The binder covers a largely hydrophobic patch on the bacterial mRNA interferase YafQ, made up of one face of a helix, a neighbouring strand and the loop leading into that strand. The binding effects described here, like the structures behind them, are computed predictions rather than measurements.

The target sequence is: MRITDTQATKLFLYITMLLKNEALPKIARDHSLQGEWIDFREFHIGGDTLVIYKTNDQNVYLARVGSHAQLFK

The binder is a 119-residue nanobody, numbered sequentially along its chain, and starts as: ELQLVESGGGLVQAGGSLTVSCAASGDGYNIIFMGWSRQAPGKERELVAEILFGTIITYADTVKGRFTISRDNAKNTLYLQMNSLKPEDTAMYYCAAIAIEGVVVTRHWGQGTQVTVSG

Predicted complex (target, then binder):
């Protein structure tokens, strides 16, 4: 999947904030997921694009990137 | 594997200067963040200075105007120039990096270098 330069900047900024134990901005709408993604979270990087991820103290795993329809179809 | 090795720590008198370095080695990753944190005995580790995306520099209020962070991309080495040192700057100084390795983004720490400011 291709994302814009602005979206890529948001992606890595938010990942850096997570690894620094900083709260993401409200516009990212960061929240936990349910169902098959129960151990994962998502945040938004603009343009109806979201990132499904999970994290621990040292790592962020990027599971999926795409629109809501693409990821939850 | 990304490895971070700090050097340049030592004993220095108050009012003096010291530069600490952090060499990053290894292949197969992209570093998007490098920074310095420090930990004094009995205290929590605190941020000192950082560079995000190679261009966005942030300093802790306690070191602004005295410390300068820089990076030599050709040598993949991070520097912290410390001027006007105070006994309160005495700490173990740790290098940190955030690196992208495929679909995993990881924070790495070095082993630290001791800076002791006397007198």
């Amino acid at each position: 999947m291709r994302i814009t330069d602005t979206q890529a900047t948001k992606l890595f900024l938010y990942i850096t904030m997570l690894l620094k134990n900083e709260a993401l901005p409200k516009i990212a709408r960061d929240h936990s997921l349910q169902g098959e993604w129960i151990d994962f979270r998502e945040f938004h990087i603009g343009g109806d694009t979201l990132v499904i991820y999970k994290t621990n103290d040292q790592n962020v795993y990027l599971a999926r990137v795409g629109s809501h329809a693409q990821l939850f179809k | 594997e990304l490895q971070l090795v700090e050097s340049g720590g030592g004993l220095v008198q108050a009012g003096g200067s010291l530069t600490v370095s952090c060499a990053a080695s290894g292949d197969g990753y992209n570093i998007i963040f490098m920074g310095w944190s420090r930990q004094a005995p009995g205290k929590e580790r605190e941020l000192v200075a950082e560079i995000l995306f190679g261009t966005i520099i942030t300093y802790a209020d306690t070191v602004k105007g005295r410390f300068t962070i820089s990076r030599d991309n050709a040598k993949n080495t991070l520097y912290l120039q410390m001027n006007s040192l105070k006994p309160e700057d005495t700490a173990m100084y740790y290098c940190a990096a955030i690196a992208i390795e495929g679909v995993v983004v990881t924070r790495h720490w070095g082993q630290g270098t001791q800076v002791t400011v006397s007198g």

In the starting model, the target helix meets binder residues I32 and F33 of CDR1, E50, L52 and F53 of CDR2, and I98 and I100 of CDR3. Further along CDR3, V103 to R107 run beside the target strand and loop, joined to them by backbone hydrogen bonds. Each round edits the best design so far, called the parent sequence, and is compared with it.

Round 1 combines F53Y, I98L and V104N, and predicted binding is far weaker. In the parent sequence, F53 rests on target F12 and L13, I98 on target T16 and L19, and V104 on target N59. The variant cannot be placed reliably on the target. Added polarity at 53 and 104 or altered branching at 98 could be responsible.

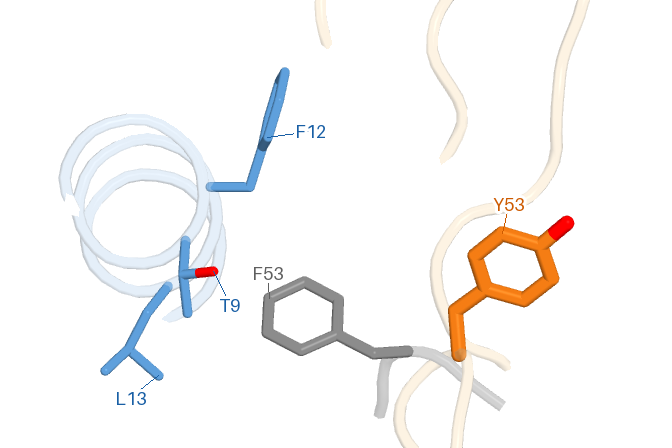
F53Y is laid onto the parent pose near target T9, F12 and L13, with the old side chain gray, the new one orange and target residues blue. The close-ups each come from a single predicted structure, whose polar contacts are dashed; the text follows the consensus of the predictions, so the two can differ.

Round 2 makes I98T, T106V and R107I in CDR3, a set predicted to impair binding greatly. Threonine offers less nonpolar surface to target T16 and L19, while valine cannot reproduce the hydrogen bond from T106 to target N59. Isoleucine likewise lacks the group with which R107 bonds to the backbone of target L19. No dependable model emerges to distinguish these possible causes.

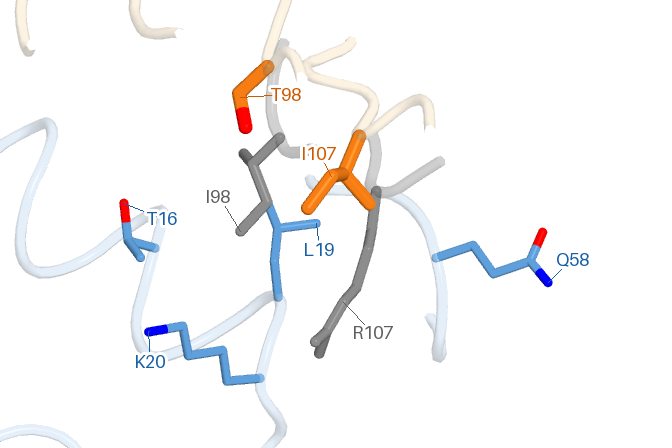
R107I and I98T are shown with target T16, L19, K20 and Q58.

With V105Y and T106M in round 3, predicted binding is much weaker. V105 lies against target I15 and L19 while its backbone pairs with target V60, so a tyrosine ring may be too bulky there. Methionine also removes the hydroxyl at 106. Both explanations are inferences, since the variant's placement is uncertain.

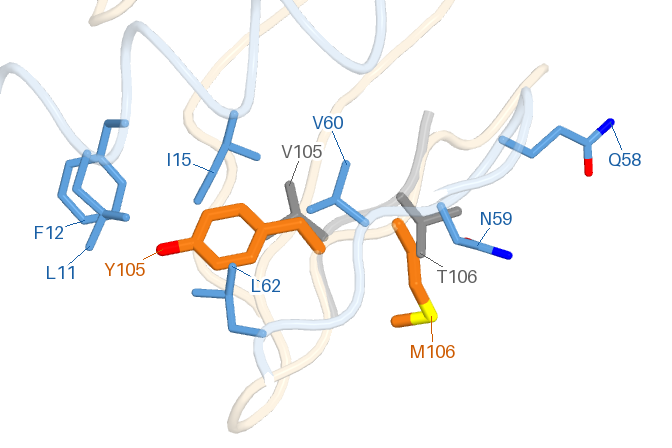
V105Y and T106M appear among target L11, F12, I15, Q58, N59, V60 and L62.

Round 4 tests E50Y alone, which is predicted to impair binding severely. E50 forms a salt bridge with target K20, and without it the nanobody finds no well-defined position. A bulky, neutral ring is apparently no substitute for a negative charge opposite this lysine.

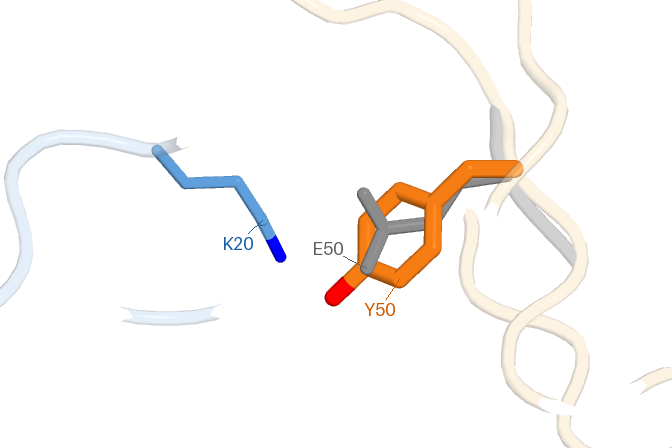
E50Y is overlaid on the parent pose beside target K20.

In round 5, R107E leaves predicted binding far weaker. R107 hydrogen-bonds to the backbone of target L19 and pairs through its own backbone with target Q58. Glutamate is shorter, oppositely charged and unable to donate a side-chain hydrogen bond to a carbonyl, which may explain why no reliable complex is obtained.

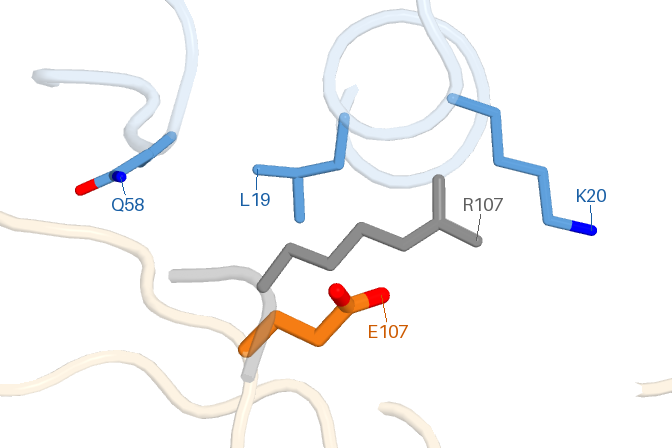
R107E is shown with target L19, K20 and Q58.

Round 6 pairs L52I with R107G and is predicted to impair binding greatly. L52 touches target T16, and isoleucine moves its branch point closer to the backbone. Glycine removes the side chain that reaches target L19 and may loosen CDR3. The bound arrangement is unresolved, and neither edit can be singled out.

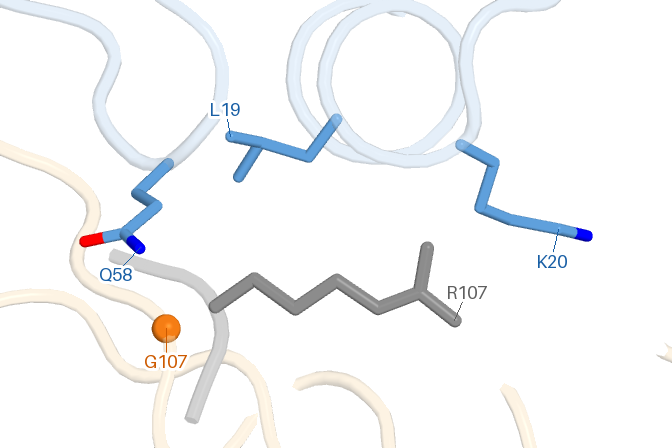
R107G is laid onto the parent pose near target L19, K20 and Q58.

The sole edit in round 7 is T106N, and predicted binding is much weaker. Asparagine could in principle replace threonine's hydrogen bond to target N59, yet the variant has no convincing placement. Polarity alone seems insufficient, perhaps because an amide has a different reach and geometry from a small hydroxyl.

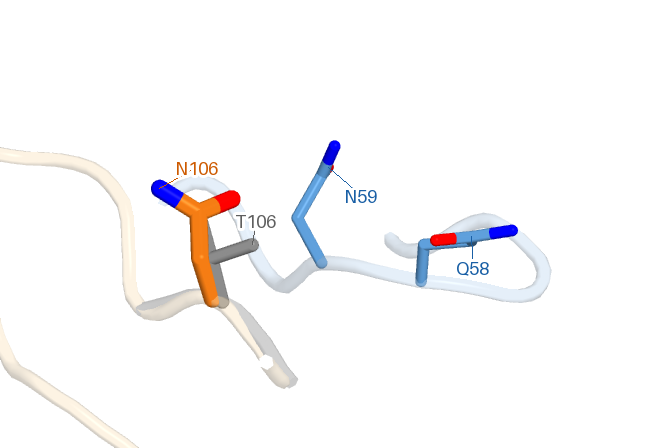
T106N appears beside target Q58 and N59.

Round 8 introduces V104A and R107Y, which together are predicted to impair binding severely. Alanine trims the side chain lying against target N59, and a rigid tyrosine may not follow arginine's path to the backbone of target L19. Without a trustworthy model, their contributions remain unknown.

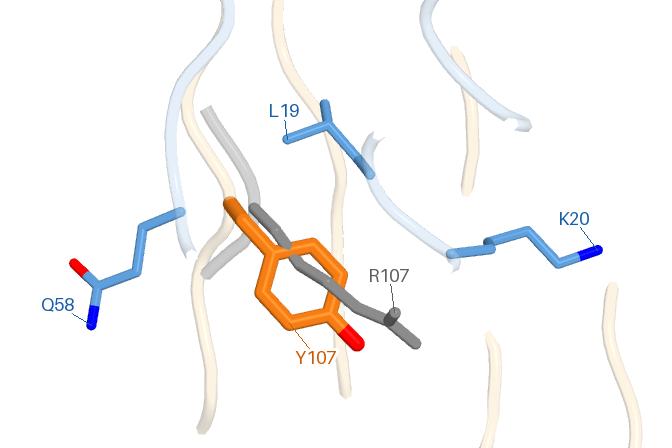
R107Y is overlaid on the parent pose with target L19, K20 and Q58.

For L52F, T55A and V104I in round 9, predicted binding is far weaker. The edits at 52 and 104 enlarge side chains facing target T16 and N59 respectively, whereas T55 in CDR2 has no persistent target contact. The variant cannot be positioned with confidence, and the original contacts do not explain the loss.

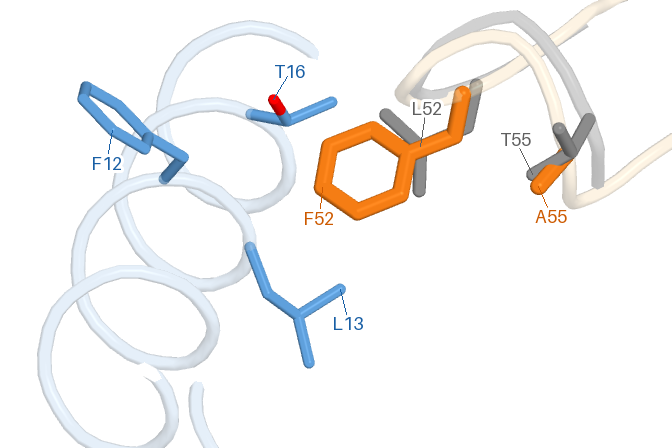
L52F and T55A are shown with target F12, L13 and T16.

Round 10 joins F53Y to V103E and is predicted to impair binding greatly, leaving no clear binding mode. V103 bonds to target L62 through its backbone, which glutamate could also do. However, the pair brings a charge near that nonpolar residue and a hydroxyl near target F12 and L13, and either could be costly.

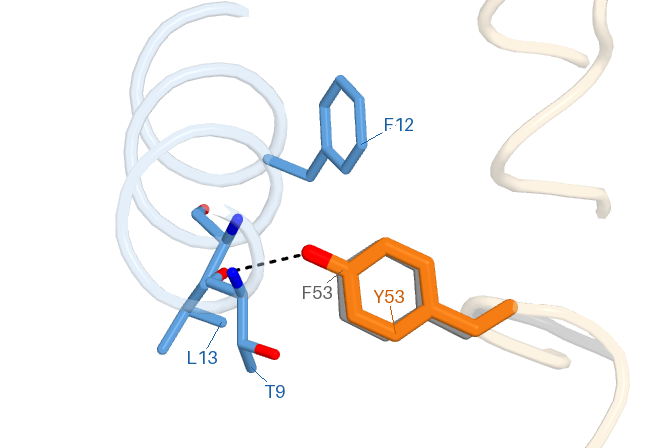
F53Y appears with target T9, F12 and L13.

Round 11 isolates F53Y, and predicted binding is again far weaker. The added hydroxyl suffices to leave the complex ill-defined, plausibly because it is unfavourable to bury against target F12 and L13. This edit could account for rounds 1 and 10, although their other edits are not thereby shown to be harmless. The starting design remains the parent sequence.

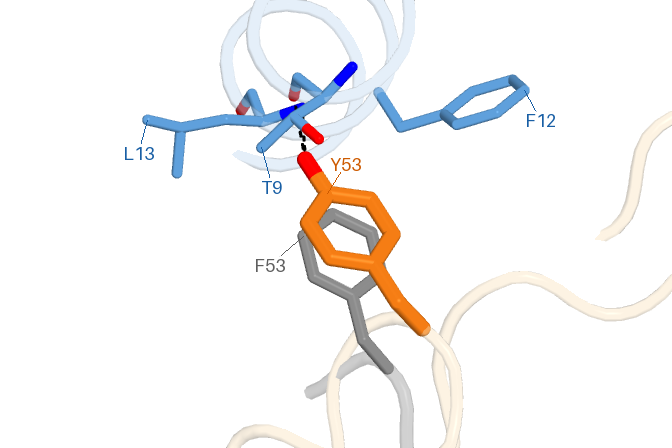
The single edit F53Y is shown beside target T9, F12 and L13.

Round 12 makes V105A, which is predicted to improve binding. Alanine gives up valine's packing against target I15 and L19 but keeps the backbone hydrogen bond with target V60. Lost packing does not itself explain a gain, but a smaller side chain may let CDR3 settle more comfortably along the strand, consistent with the result for tyrosine in round 3. V105A enters the parent sequence.

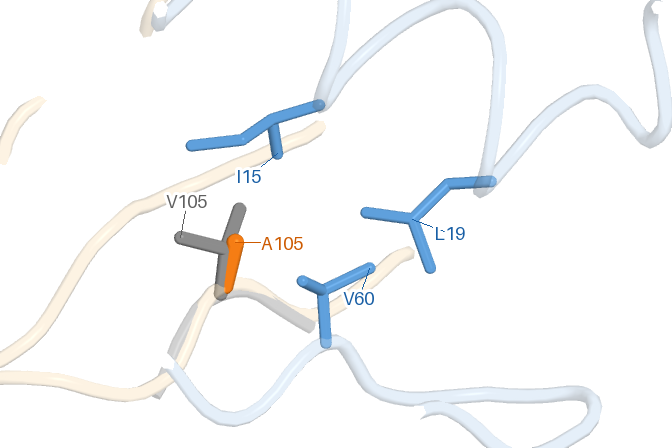
V105A is shown with target I15, L19 and V60.

In round 13, E50Y, T106Q and R107W make predicted binding much weaker. They remove the charge that pairs with target K20 and replace the side chains that bond to target N59 and the L19 backbone. No credible complex results. E50Y may be sufficient, given round 4, and the parent sequence is unchanged.

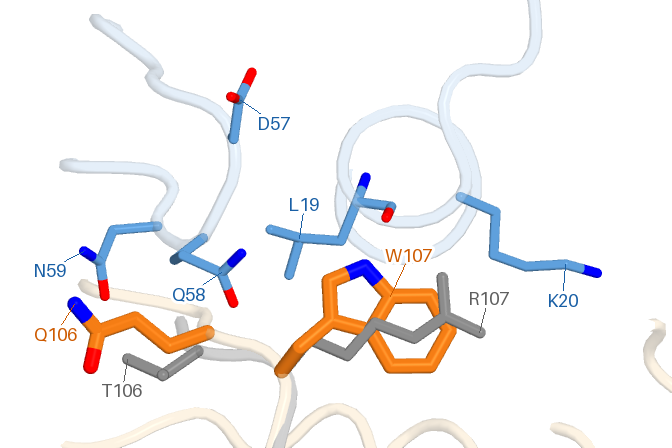
R107W and T106Q are laid onto the parent pose near target L19, K20, D57, Q58 and N59.

Round 14 combines L52F and F53L, and predicted binding is far stronger. Where leucine at 52 touches target T16, phenylalanine reaches target F12 and L13, the former partners of F53. The new L53 stays against target F12. Shifting the ring by one position may fit the helix better while keeping both side chains nonpolar. Neither edit is tested alone, and L52F also belongs to the unfavourable set in round 9, so its value may depend on its neighbours. Both are carried forward.

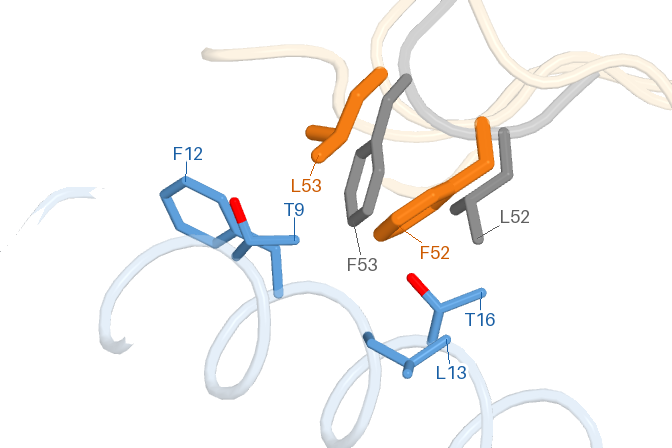
L52F and F53L appear with target T9, F12, L13 and T16.

Round 15 brings F33L, V103G and T106S, which together are predicted to improve binding. L33 keeps contact with target T16 but leaves K20. G103 retains the backbone bond to target L62 while shedding the packing on target Y61 and L62 that V103 has in this parent sequence. S106 loses the hydrogen bond to target N59 and only grazes that residue and target L19 and Q58.

Elsewhere, binder R107 lets go of target L19 and Q58, while binder I32 gains target I15 and T16, and binder L53 gains target T9. The smaller side chains may allow a closer seat on the helix at the expense of the loop, although no single edit can be credited. All three join the parent sequence.

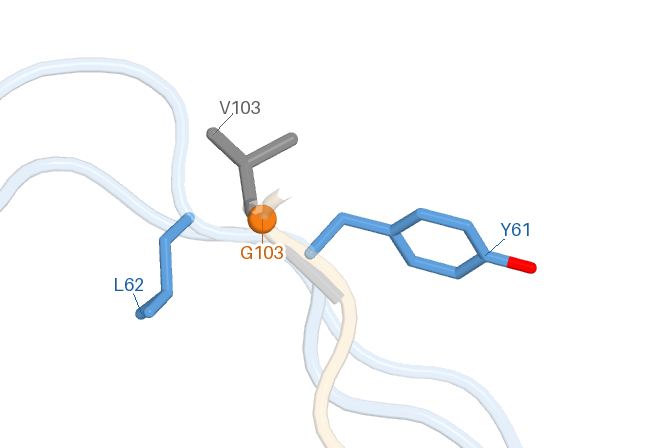
V103G is shown beside target Y61 and L62.

With E101R in round 16, predicted binding is essentially unchanged. Neither side chain makes lasting contact with the target, which probably explains why this CDR3 position tolerates a charge reversal. The parent sequence keeps E101.

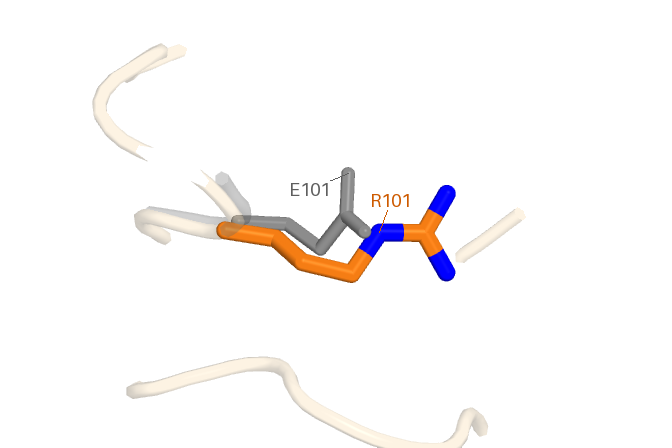
E101R is shown with no target residue close enough to be drawn.

Round 17 restores valine through A105V and is predicted to impair binding. Valine keeps the backbone bond to target V60 and adds packing against target I15, L19 and L62. Meanwhile, binder I32 loses target I15 and T16, and binder I100 loses target F12. The extra bulk seems to gain local contact by holding other residues off the helix, and A105 is retained.

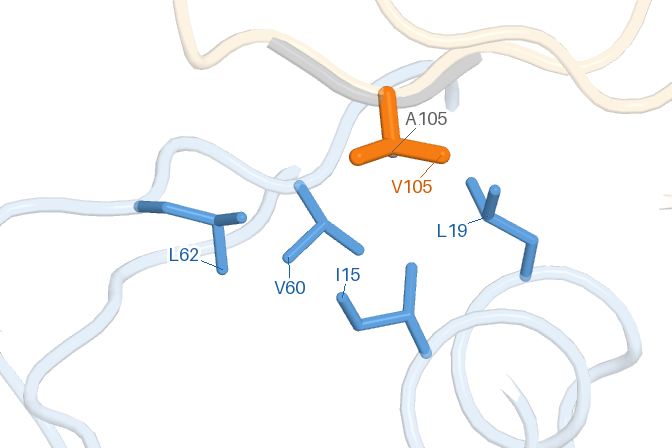
A105V appears with target I15, L19, V60 and L62.

The best design is therefore that of round 15, carrying F33L, L52F, F53L, V103G, V105A and T106S. Its interface is modelled with confidence, and its predicted binding is far stronger than that of the starting design.

Its sequence is: ELQLVESGGGLVQAGGSLTVSCAASGDGYNIILMGWSRQAPGKERELVAEIFLGTIITYADTVKGRFTISRDNAKNTLYLQMNSLKPEDTAMYYCAAIAIEGGVASRHWGQGTQVTVSG

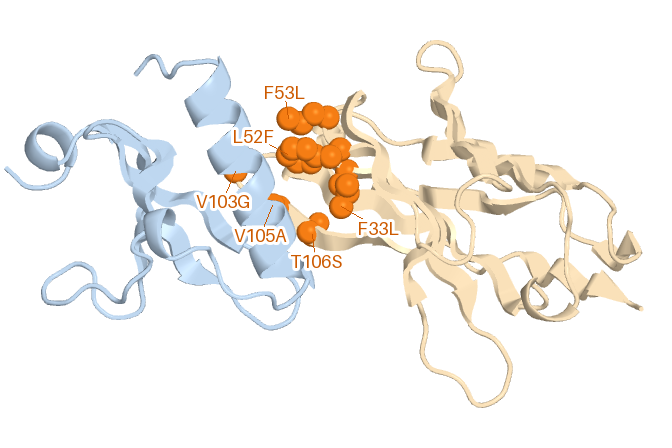
The whole final complex is shown with the target pale blue, the binder pale orange and the side chains that differ from the start as orange spheres.

Against this surface of YafQ, the predictions favour nonpolar coverage of the helix combined with backbone pairing along the strand. Binder I32, F52, L53 and I100 gather around target F12, while binder L33 and I98 cover target T16, with I98 extending to target L19. In CDR2, the preferred combination is phenylalanine at 52, leucine at 53 and an acidic residue at 50 opposite target K20. In CDR3, small residues suit positions 103 and 105, whose backbones bond to target L62 and V60, and the evidence is clearest for alanine at 105. Between them, binder V104 lies against target N59 and Y61.

The predictions disfavour tyrosine at binder positions 50 and 53, added bulk at 105, asparagine at 106 and glutamate at 107. The last two cautions come from the starting design, since the best design no longer makes steady contacts at those positions. Overall, they favour side chains that let the whole binder sit closely on the helix, even when this costs some local packing.